Biochemist: The target is a GNAT family acetyltransferase from Mariprofundus: MEIIIEPLARKHNKRGFRCGNDQLNFYIGKIAAQHIKNGVYRIFVLAPKANPTVIIGYYSITTCDVRVESFQPSDRKKLPKSHPLPAGRLARLAVTTKHQGQDFGEKLLIHAMRNFLSAQEAVGMCALFVDAKDESAGNFYRKYGFIQSSDDPLQFYLPTATIRKALNPI

The starting nanobody, numbered sequentially along its chain, is: QVQLVESGGGLVQPGRSLRLSCAASGYTVSPRYMAWYRQAPGKQRELVASIFGSDITNYADSVKGRFTISRDNGKNTVYLQMNSLKPEDTAVYYCNVNFEDYWGQGTQVTVSS

The predicted pose of the binder on its target:
């Protein structure tokens, strides 16, 4: 199946989206449009290229400030300690139950990581932080090398330099 | 306990091929970041090739078109296929996983006439 990942738009059918988590279902259907309008999140949809109104999955991304204590000690050495650190935040990532187990979560994650690297070229961000809704989601991020935050067991991160290493030419 | 074992090195003439293997035990290699590095005598260790997720691969300019990284999930193994070998490819080759900062013994590749 050929897919496309693009910004959430009116053409996308939000009403039938079911990923197995009520909060994530409610978000795309009821909250996402307002967040886009207010500029607090960007939201990207994975859809079949042949039928792009169908939402297979989505992610939401924005910026955040993090404390240096959110990083594991080995990652703090080069970071300023006197003020909050700028970062990206992947707050939501969901795939419909029908299409789970087919690597669509990976496609969304990789797209989010590339989007982060593009944005980081224009503004300072030292890492991408991700929110895991539960331990299973945490295990998903850990497989891709995301590091559990030192102060929140359901938060994970990758430093910007590490993301660049994973995705860009040597 | 997680173990990474490199193999497949040897002494070969220029222009020949070798395939290196990195066998993992204790965890699954896919979709993790896996990389081949090499270190020649007196030189710093350099990244040769990497694979991330299902299909993201990267290569050093000096090996593009000659080397191919791949993995076999059934065997939990990452490979480096090295074609058209040159004397400057002579090095100890290491595999690395998940951005970790430790190194095994590696496998020696020597390209000499």
């Amino acid at each position: 199946m050929e897919i496309i990942i693009e910004p959430l738009a009116r053409k996308h059918n939000k009403r039938g989206f079911r990923c197995g988590n009520d909060q994530l279902n409610f978000y795309i259907g009821k909250i996402a449009a307002q967040h886009i309008k207010n500029g607090v999140y960007r939201i990207f949809v994975l859809a079949p290229k042949a039928n792009p109104t169908v939402i297979i999955g989505y992610y939401s991304i924005t910026t955040c400030d993090v404390r240096v204590e959110s990083f594991q000690p080995s990652d703090r050495k080069k970071l300023p300690k006197s003020h909050p650190l700028p970062a990206g935040r992947l707050a939501r990532l969901a795939v419909t139950t029908k299409h789970q187990g087919q690597d669509f979560g990976e496609k969304l994650l990789i797209h989010a990581m590339r989007n982060f690297l593009s944005a980081q070229e224009a503004v300072g961000m030292c890492a991408l932080f991700v929110d895991a809704k539960d331990e299973s989601a945490g295990n998903f991020y850990r497989k891709y090398g995301f590091i559990q935050s030192s102060d929140d067991p359901l938060q994970f991160y990758l430093p910007t330099a590490t993301i660049r290493k994973a995705l860009n030419p040597i | 306990q997680v173990q990474l074992v490199e193999s497949g090195g040897g002494l070969v003439q220029p222009g020949r091929s070798l395939r290196l293997s990195c066998a993992a035990s204790g965890y699954t290699v896919s979709p993790r970041y896996m990389a081949w590095y090499r270190q020649a005598p007196g030189k710093q260790r350099e990244l040769v090739a990497s694979i991330f997720g299902s299909d993201i691969t990267n290569y050093a300019d000096s090996v593009k078109g000659r080397f191919t990284i791949s993995r076999d999930n059934g065997k939990n193994t990452v490979y480096l296929q090295m074609n058209s070998l040159k004397p400057e490819d002579t090095a100890v080759y290491y595999c690395n996983v998940n951005f970790e900062d430790y190194w095994g013994q590696g496998t020696q590749v020597t390209v000499s006439s």

Structural biologist: Every structure and outcome here is a computed view of the interface, and none is a laboratory measurement.

Biochemist: Should I prioritize the binder variant Y33F/F52T?

Structural biologist: No, predicted binding falls sharply. In the starting design, the binder's Y33 in CDR1 rests against target K165 and A166, while its F52 in CDR2 sits among target I110, M113, Y144, A166 and L167. The variant has no reliable placement. A small, polar threonine probably covers that hydrophobic patch poorly, though the two mutations cannot be separated here.

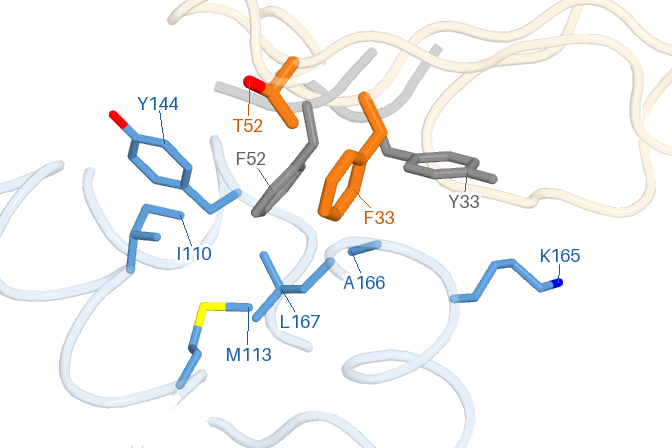
F52T and Y33F overlaid on the earlier pose near target I110, M113, Y144 and A166, with old side chains gray, new ones orange and target residues blue. In every panel, a dashed line is a polar contact in that particular model; the text goes by what most predictions agree on, which may be fewer bonds.

Biochemist: Which direction does predicted binding take with F52E/N58Q/Y59H?

Structural biologist: Steeply downward, and the binding mode is uncertain. In the incumbent, still the starting design, CDR2's N58 lies against target P169 and Y59 grazes target I170. Glutamate at 52 would bring a charge into nonpolar surroundings, a plausible cost.

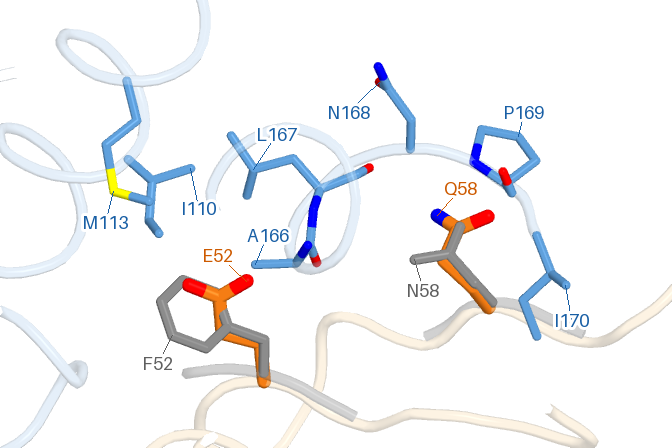
F52E and N58Q overlaid on the earlier pose near target I110, M113, L167 and P169.

Biochemist: Is F52V/S54I expected to be a better binder than the incumbent?

Structural biologist: No, a much poorer one, without a dependable pose. The binder's S54 hydrogen-bonds to target E106, including through the backbone. Isoleucine has no hydroxyl to offer that carboxylate, and valine has far less surface than the F52 ring. Either could matter.

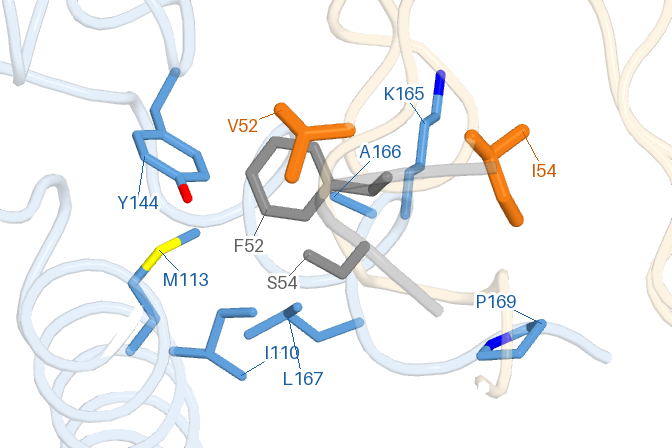
F52V and S54I with target I110, M113, Y144 and L167.

Biochemist: What is the net effect of F52I/S54Y?

Structural biologist: A large predicted loss, and again the docking is unresolved. Isoleucine keeps position 52 hydrophobic but is branched where phenylalanine is flat. Tyrosine keeps a hydroxyl at 54 but holds it much farther out. Shape and reach may count as much as chemical class.

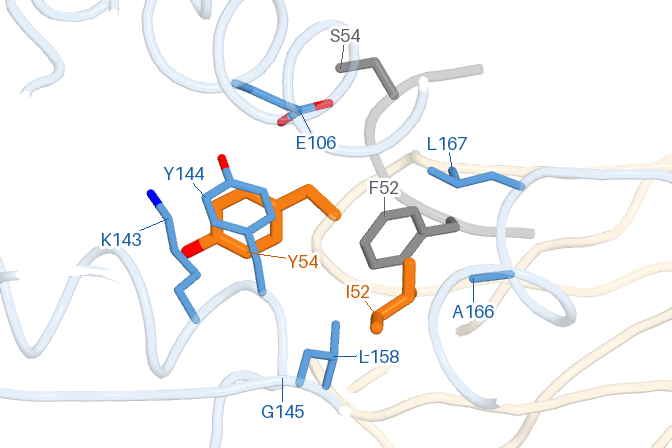
F52I and S54Y with target E106, Y144, A166 and L167.

Biochemist: What does G53V/N58H/F99L do to the modelled strength of the complex?

Structural biologist: It weakens it greatly, leaving no trustworthy arrangement. The binder's G53 skims target E106 and Y144, and F99 in CDR3 leans on target T162 and A166. Valine might crowd the CDR2 turn and leucine gives up a ring, but histidine also alters the residue facing target P169.

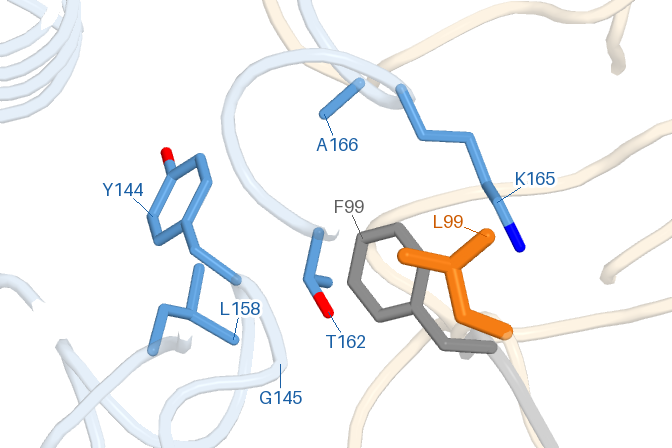
F99L overlaid on the earlier pose near target L158, T162 and A166.

Biochemist: Does R32K/T57I/N98G deserve priority?

Structural biologist: Yes, predicted binding rises, and it becomes the incumbent. In CDR1, R32 only brushed target R142 and K143, whereas K32 settles against K143. In CDR3, N98 grazed target G145 and G98 grazes K165, while neighbouring F99 gains contact with target L158. CDR2 position 57 makes no lasting contact either way. Smaller residues may let the loops seat more closely, though no single mutation can take the credit.

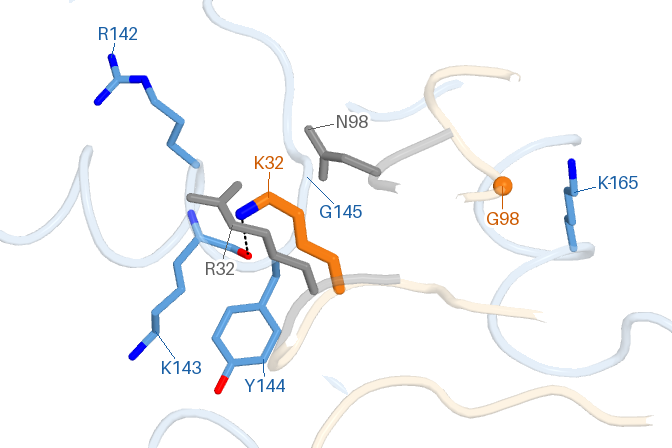
R32K and N98G with target R142, K143, G145 and K165.

Biochemist: Which way does G53P/Y59F/N96H move binding in the predictions?

Structural biologist: Far downward, with no convincing pose. All three original residues touch the target only lightly, N96 in CDR3 at target K165, so the contacts explain little. Proline may forbid a backbone shape that glycine allows.

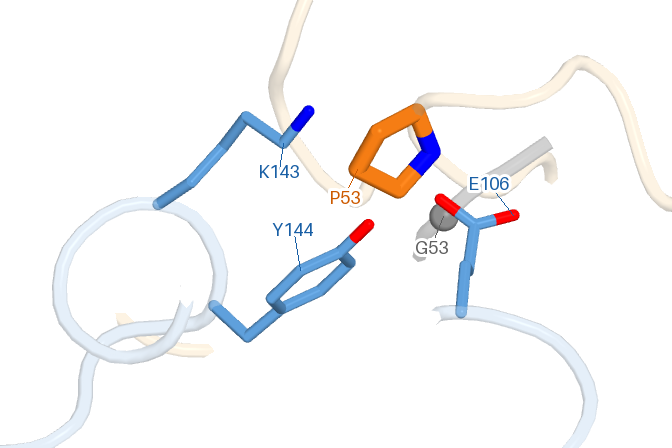
G53P with target E106, K143 and Y144.

Biochemist: Is K32Y/I56Y/F99L predicted to outdo the incumbent?

Structural biologist: No, it is poorer, despite new contacts. In CDR2, Y56 keeps the contacts of I56 with target I110 and L167 and adds a hydrogen bond to target R114. Binder F52 picks up target I110, and binder D55 forms a salt bridge with target K107. However, Y32 shifts from target K143 to Y144 and G145, and binder P31 loses K143 and Y144. Where F99 reached target G145, L158, T162 and A166, L99 meets only K165 and A166. The losses in CDR1 and CDR3 may outweigh the gains in CDR2.

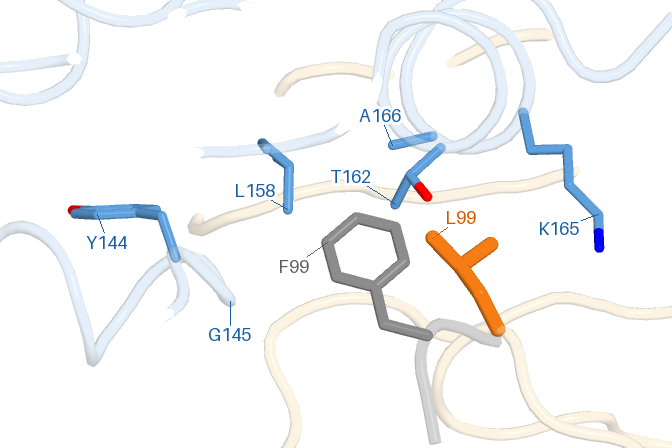
F99L with target G145, L158, T162, K165 and A166.

Biochemist: What is the net result of F52I/N58Q/F99Y?

Structural biologist: A heavy loss of predicted binding, with no settled placement. The incumbent's N58 hydrogen-bonds to the backbone of target L167, and the longer glutamine may overshoot. The variant also removes the ring at 52 and adds a hydroxyl at 99, so the cause is ambiguous.

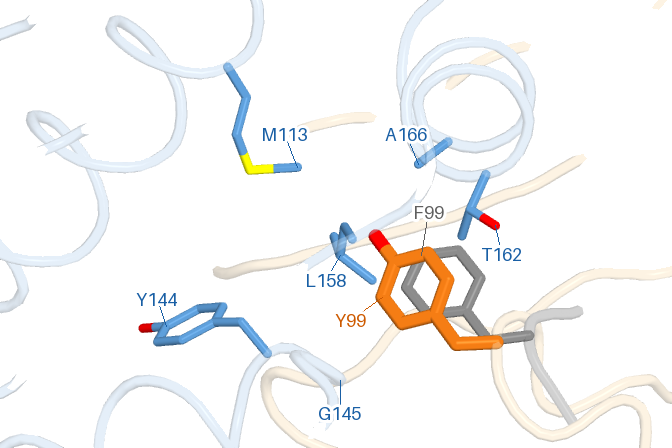
F99Y with target G145, L158, T162 and A166.

Biochemist: How does K32G/G53S/S54N affect the strength of the complex?

Structural biologist: It is predicted to be much weaker, and its geometry is unclear. Glycine removes the side chain lying against target K143, serine adds bulk at 53, and asparagine may not reproduce the hydrogen bonds from S54 to target E106.

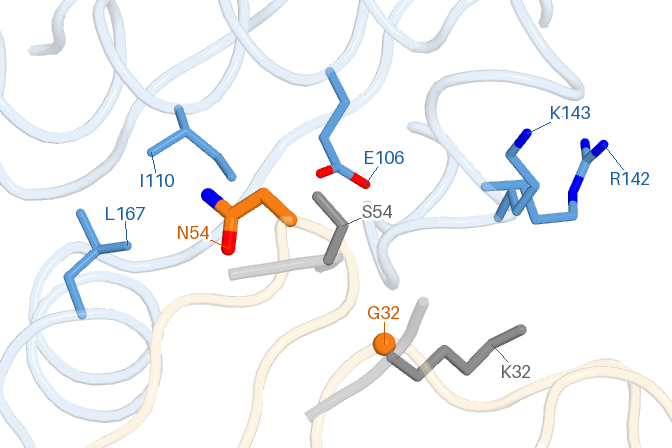
K32G and S54N overlaid on the earlier pose near target E106, R142 and K143.

Biochemist: Should K32R/G98N go high on my list?

Structural biologist: No, predicted binding falls. R32 still contacts target K143, and N98 trades a light touch on target K165 for one on G145, but binder F99 loses target G145 and L158. This variant is the starting design with only T57I, so lysine at 32, glycine at 98 or both contribute to the incumbent's advantage, perhaps by helping F99 settle.

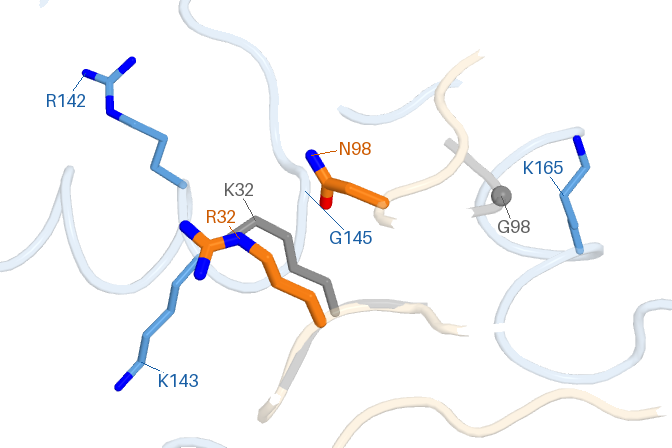
K32R and G98N with target R142, K143, G145 and K165.

Biochemist: In which direction does T28D/F52L/I57T shift binding?

Structural biologist: Sharply downward in the prediction. Binder positions 28, in CDR1, and 57 have no persistent contacts before or after. L52 reaches only target I110, giving up the contacts F52 made with M113, Y144, A166 and L167. Binder K32 also loses target K143, and I56 loses L167. Leucine seems unable to stand in for the ring, and the loosening may spread from there.

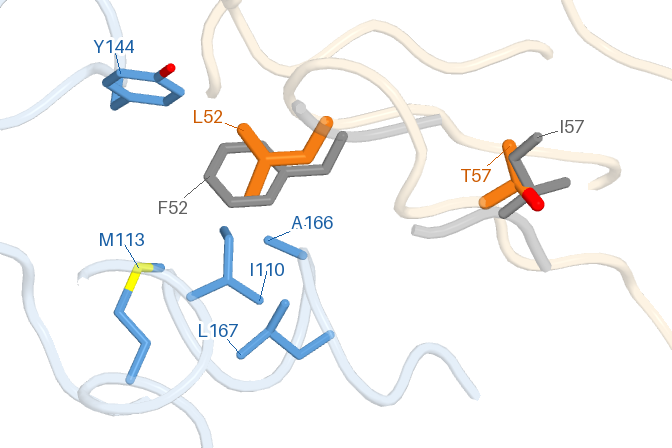
F52L and I57T with target I110, M113, Y144, A166 and L167.

Biochemist: Would Y33E/F99W be the better binder?

Structural biologist: No, it is predicted to be far poorer. W99 keeps the contacts of F99, adds target Y144 and hydrogen-bonds to the backbone of target T162. But where Y33 covered target K165 and A166, E33 hardly reaches A166 and makes no salt bridge to K165. Losing that ring is the likelier cause, although tryptophan is not tested alone.

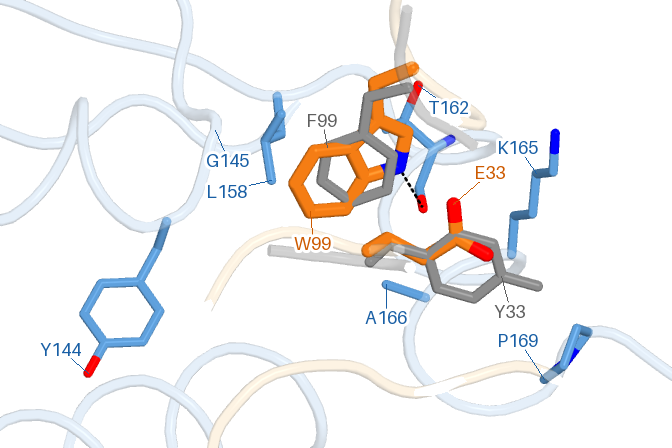
F99W and Y33E with target Y144, L158, T162, K165 and A166.

Biochemist: What is the overall effect of S54L/I56K/N96T?

Structural biologist: A large predicted loss, with no credible pose. Leucine removes the hydroxyl facing target E106, and lysine puts a charge beside hydrophobic target I110 and L167, near positive R114. Both look unfavorable, and the part played by N96T is unknown.

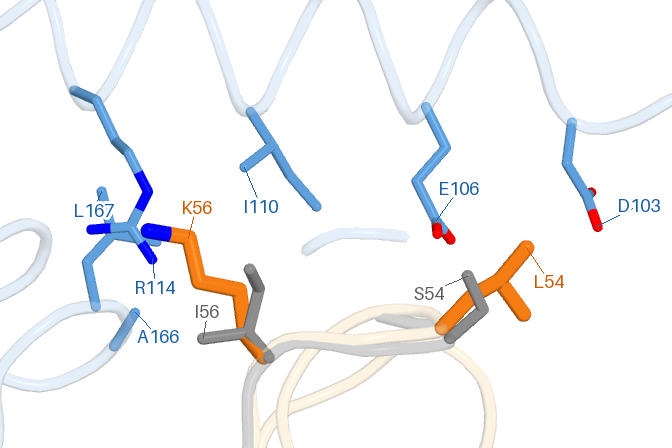
I56K and S54L overlaid on the earlier pose near target E106, I110, R114 and L167.

Biochemist: What does S30P/Y33F do to the complex?

Structural biologist: It strengthens it in the prediction, and this variant becomes the incumbent. F33 keeps the contacts Y33 had with target K165 and A166, so the hydroxyl appears dispensable. S30 had no stable contact, whereas P30 rests on target K143, and binder V29 now meets target N139, R142 and K143. In exchange, binder P31 leaves target K143 and Y144, and F99 leaves L158. Proline may reshape CDR1 helpfully, though the mutations are not separated. The result also points to F52T as the trouble in Y33F/F52T.

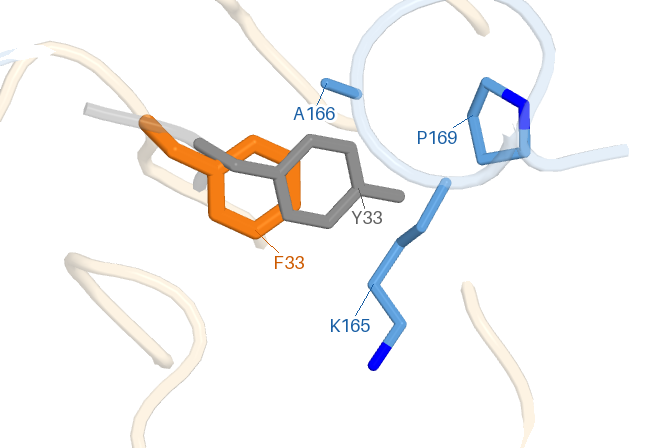
Y33F with target K165, A166 and P169.

Biochemist: Is F33K/G53Y worth prioritizing?

Structural biologist: No, predicted binding drops steeply and the pose becomes doubtful. Lysine replaces the ring against target K165 with a like charge, and tyrosine puts a bulky side chain where G53 passes close to target E106 and Y144. Either might disrupt the fit.

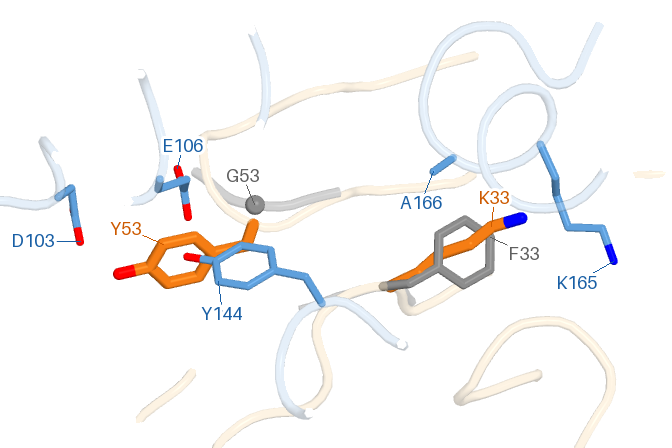
F33K and G53Y overlaid on the earlier pose near target E106, Y144, K165 and A166.

Biochemist: Where does predicted binding go with F33L/F52S/N58S?

Structural biologist: A long way down, with no well-defined complex. The rings at 33 and 52, which both contact target A166, disappear together, and serine at 58 may be too short to reach the backbone of target L167.

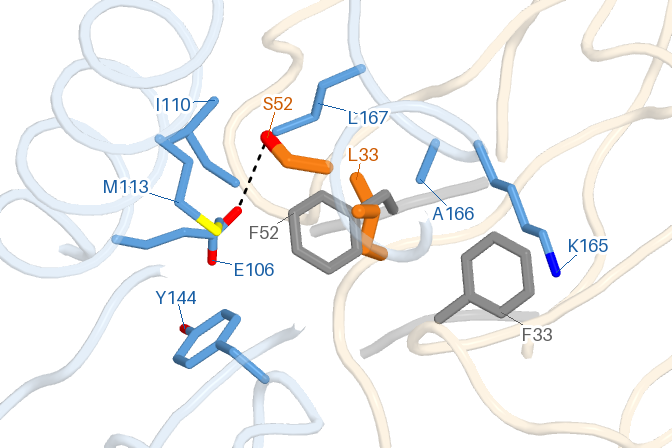
F52S and F33L with target I110, M113, Y144, K165, A166 and L167.

Biochemist: Which design comes out best overall?

Structural biologist: The one carrying S30P/R32K/Y33F/T57I/N98G, which has a confidently modelled interface and is predicted to bind far better than the start: QVQLVESGGGLVQPGRSLRLSCAASGYTVPPKFMAWYRQAPGKQRELVASIFGSDIINYADSVKGRFTISRDNGKNTVYLQMNSLKPEDTAVYYCNVGFEDYWGQGTQVTVSS

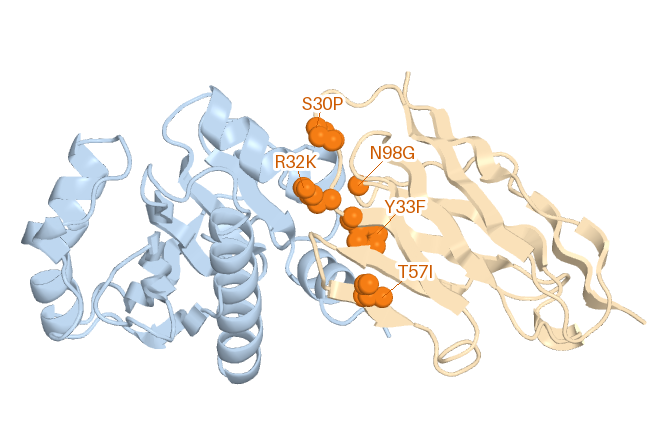
The whole final complex, with the target pale blue, the binder pale orange and the side chains that differ from the start as orange spheres.

Biochemist: So what does this target want from a binder?

Structural biologist: The predictions favor aromatic rings against its helices. Binder F52 covers target I110, M113, Y144, A166 and L167, F33 lies against K165 and A166, and F99 meets G145, T162, K165 and A166. Hydrophobic I56 extends the cover over target I110 and L167, and framework L47 meets target P169 and I170.

Around that core they favor short polar side chains, with binder S54 hydrogen-bonding to target D103 and E106, and N58 to the backbone of target L167. In CDR1, V29, P30 and K32 gather around target K143, with K32 making a backbone-to-backbone hydrogen bond to it. Glycine is favored at 53, and glycine at 98 together with lysine at 32. Binder D55 sits near the like charge of target E106, a possible repulsion left untested.

The predictions argue against nonaromatic residues at 52 and 33, any side chain at 53, larger residues at 54 and a positive charge at 56. Those mutations always come with others, so these are patterns rather than isolated effects. Extra hydrogen bonds do not rescue the variants here that give up the aromatic contacts.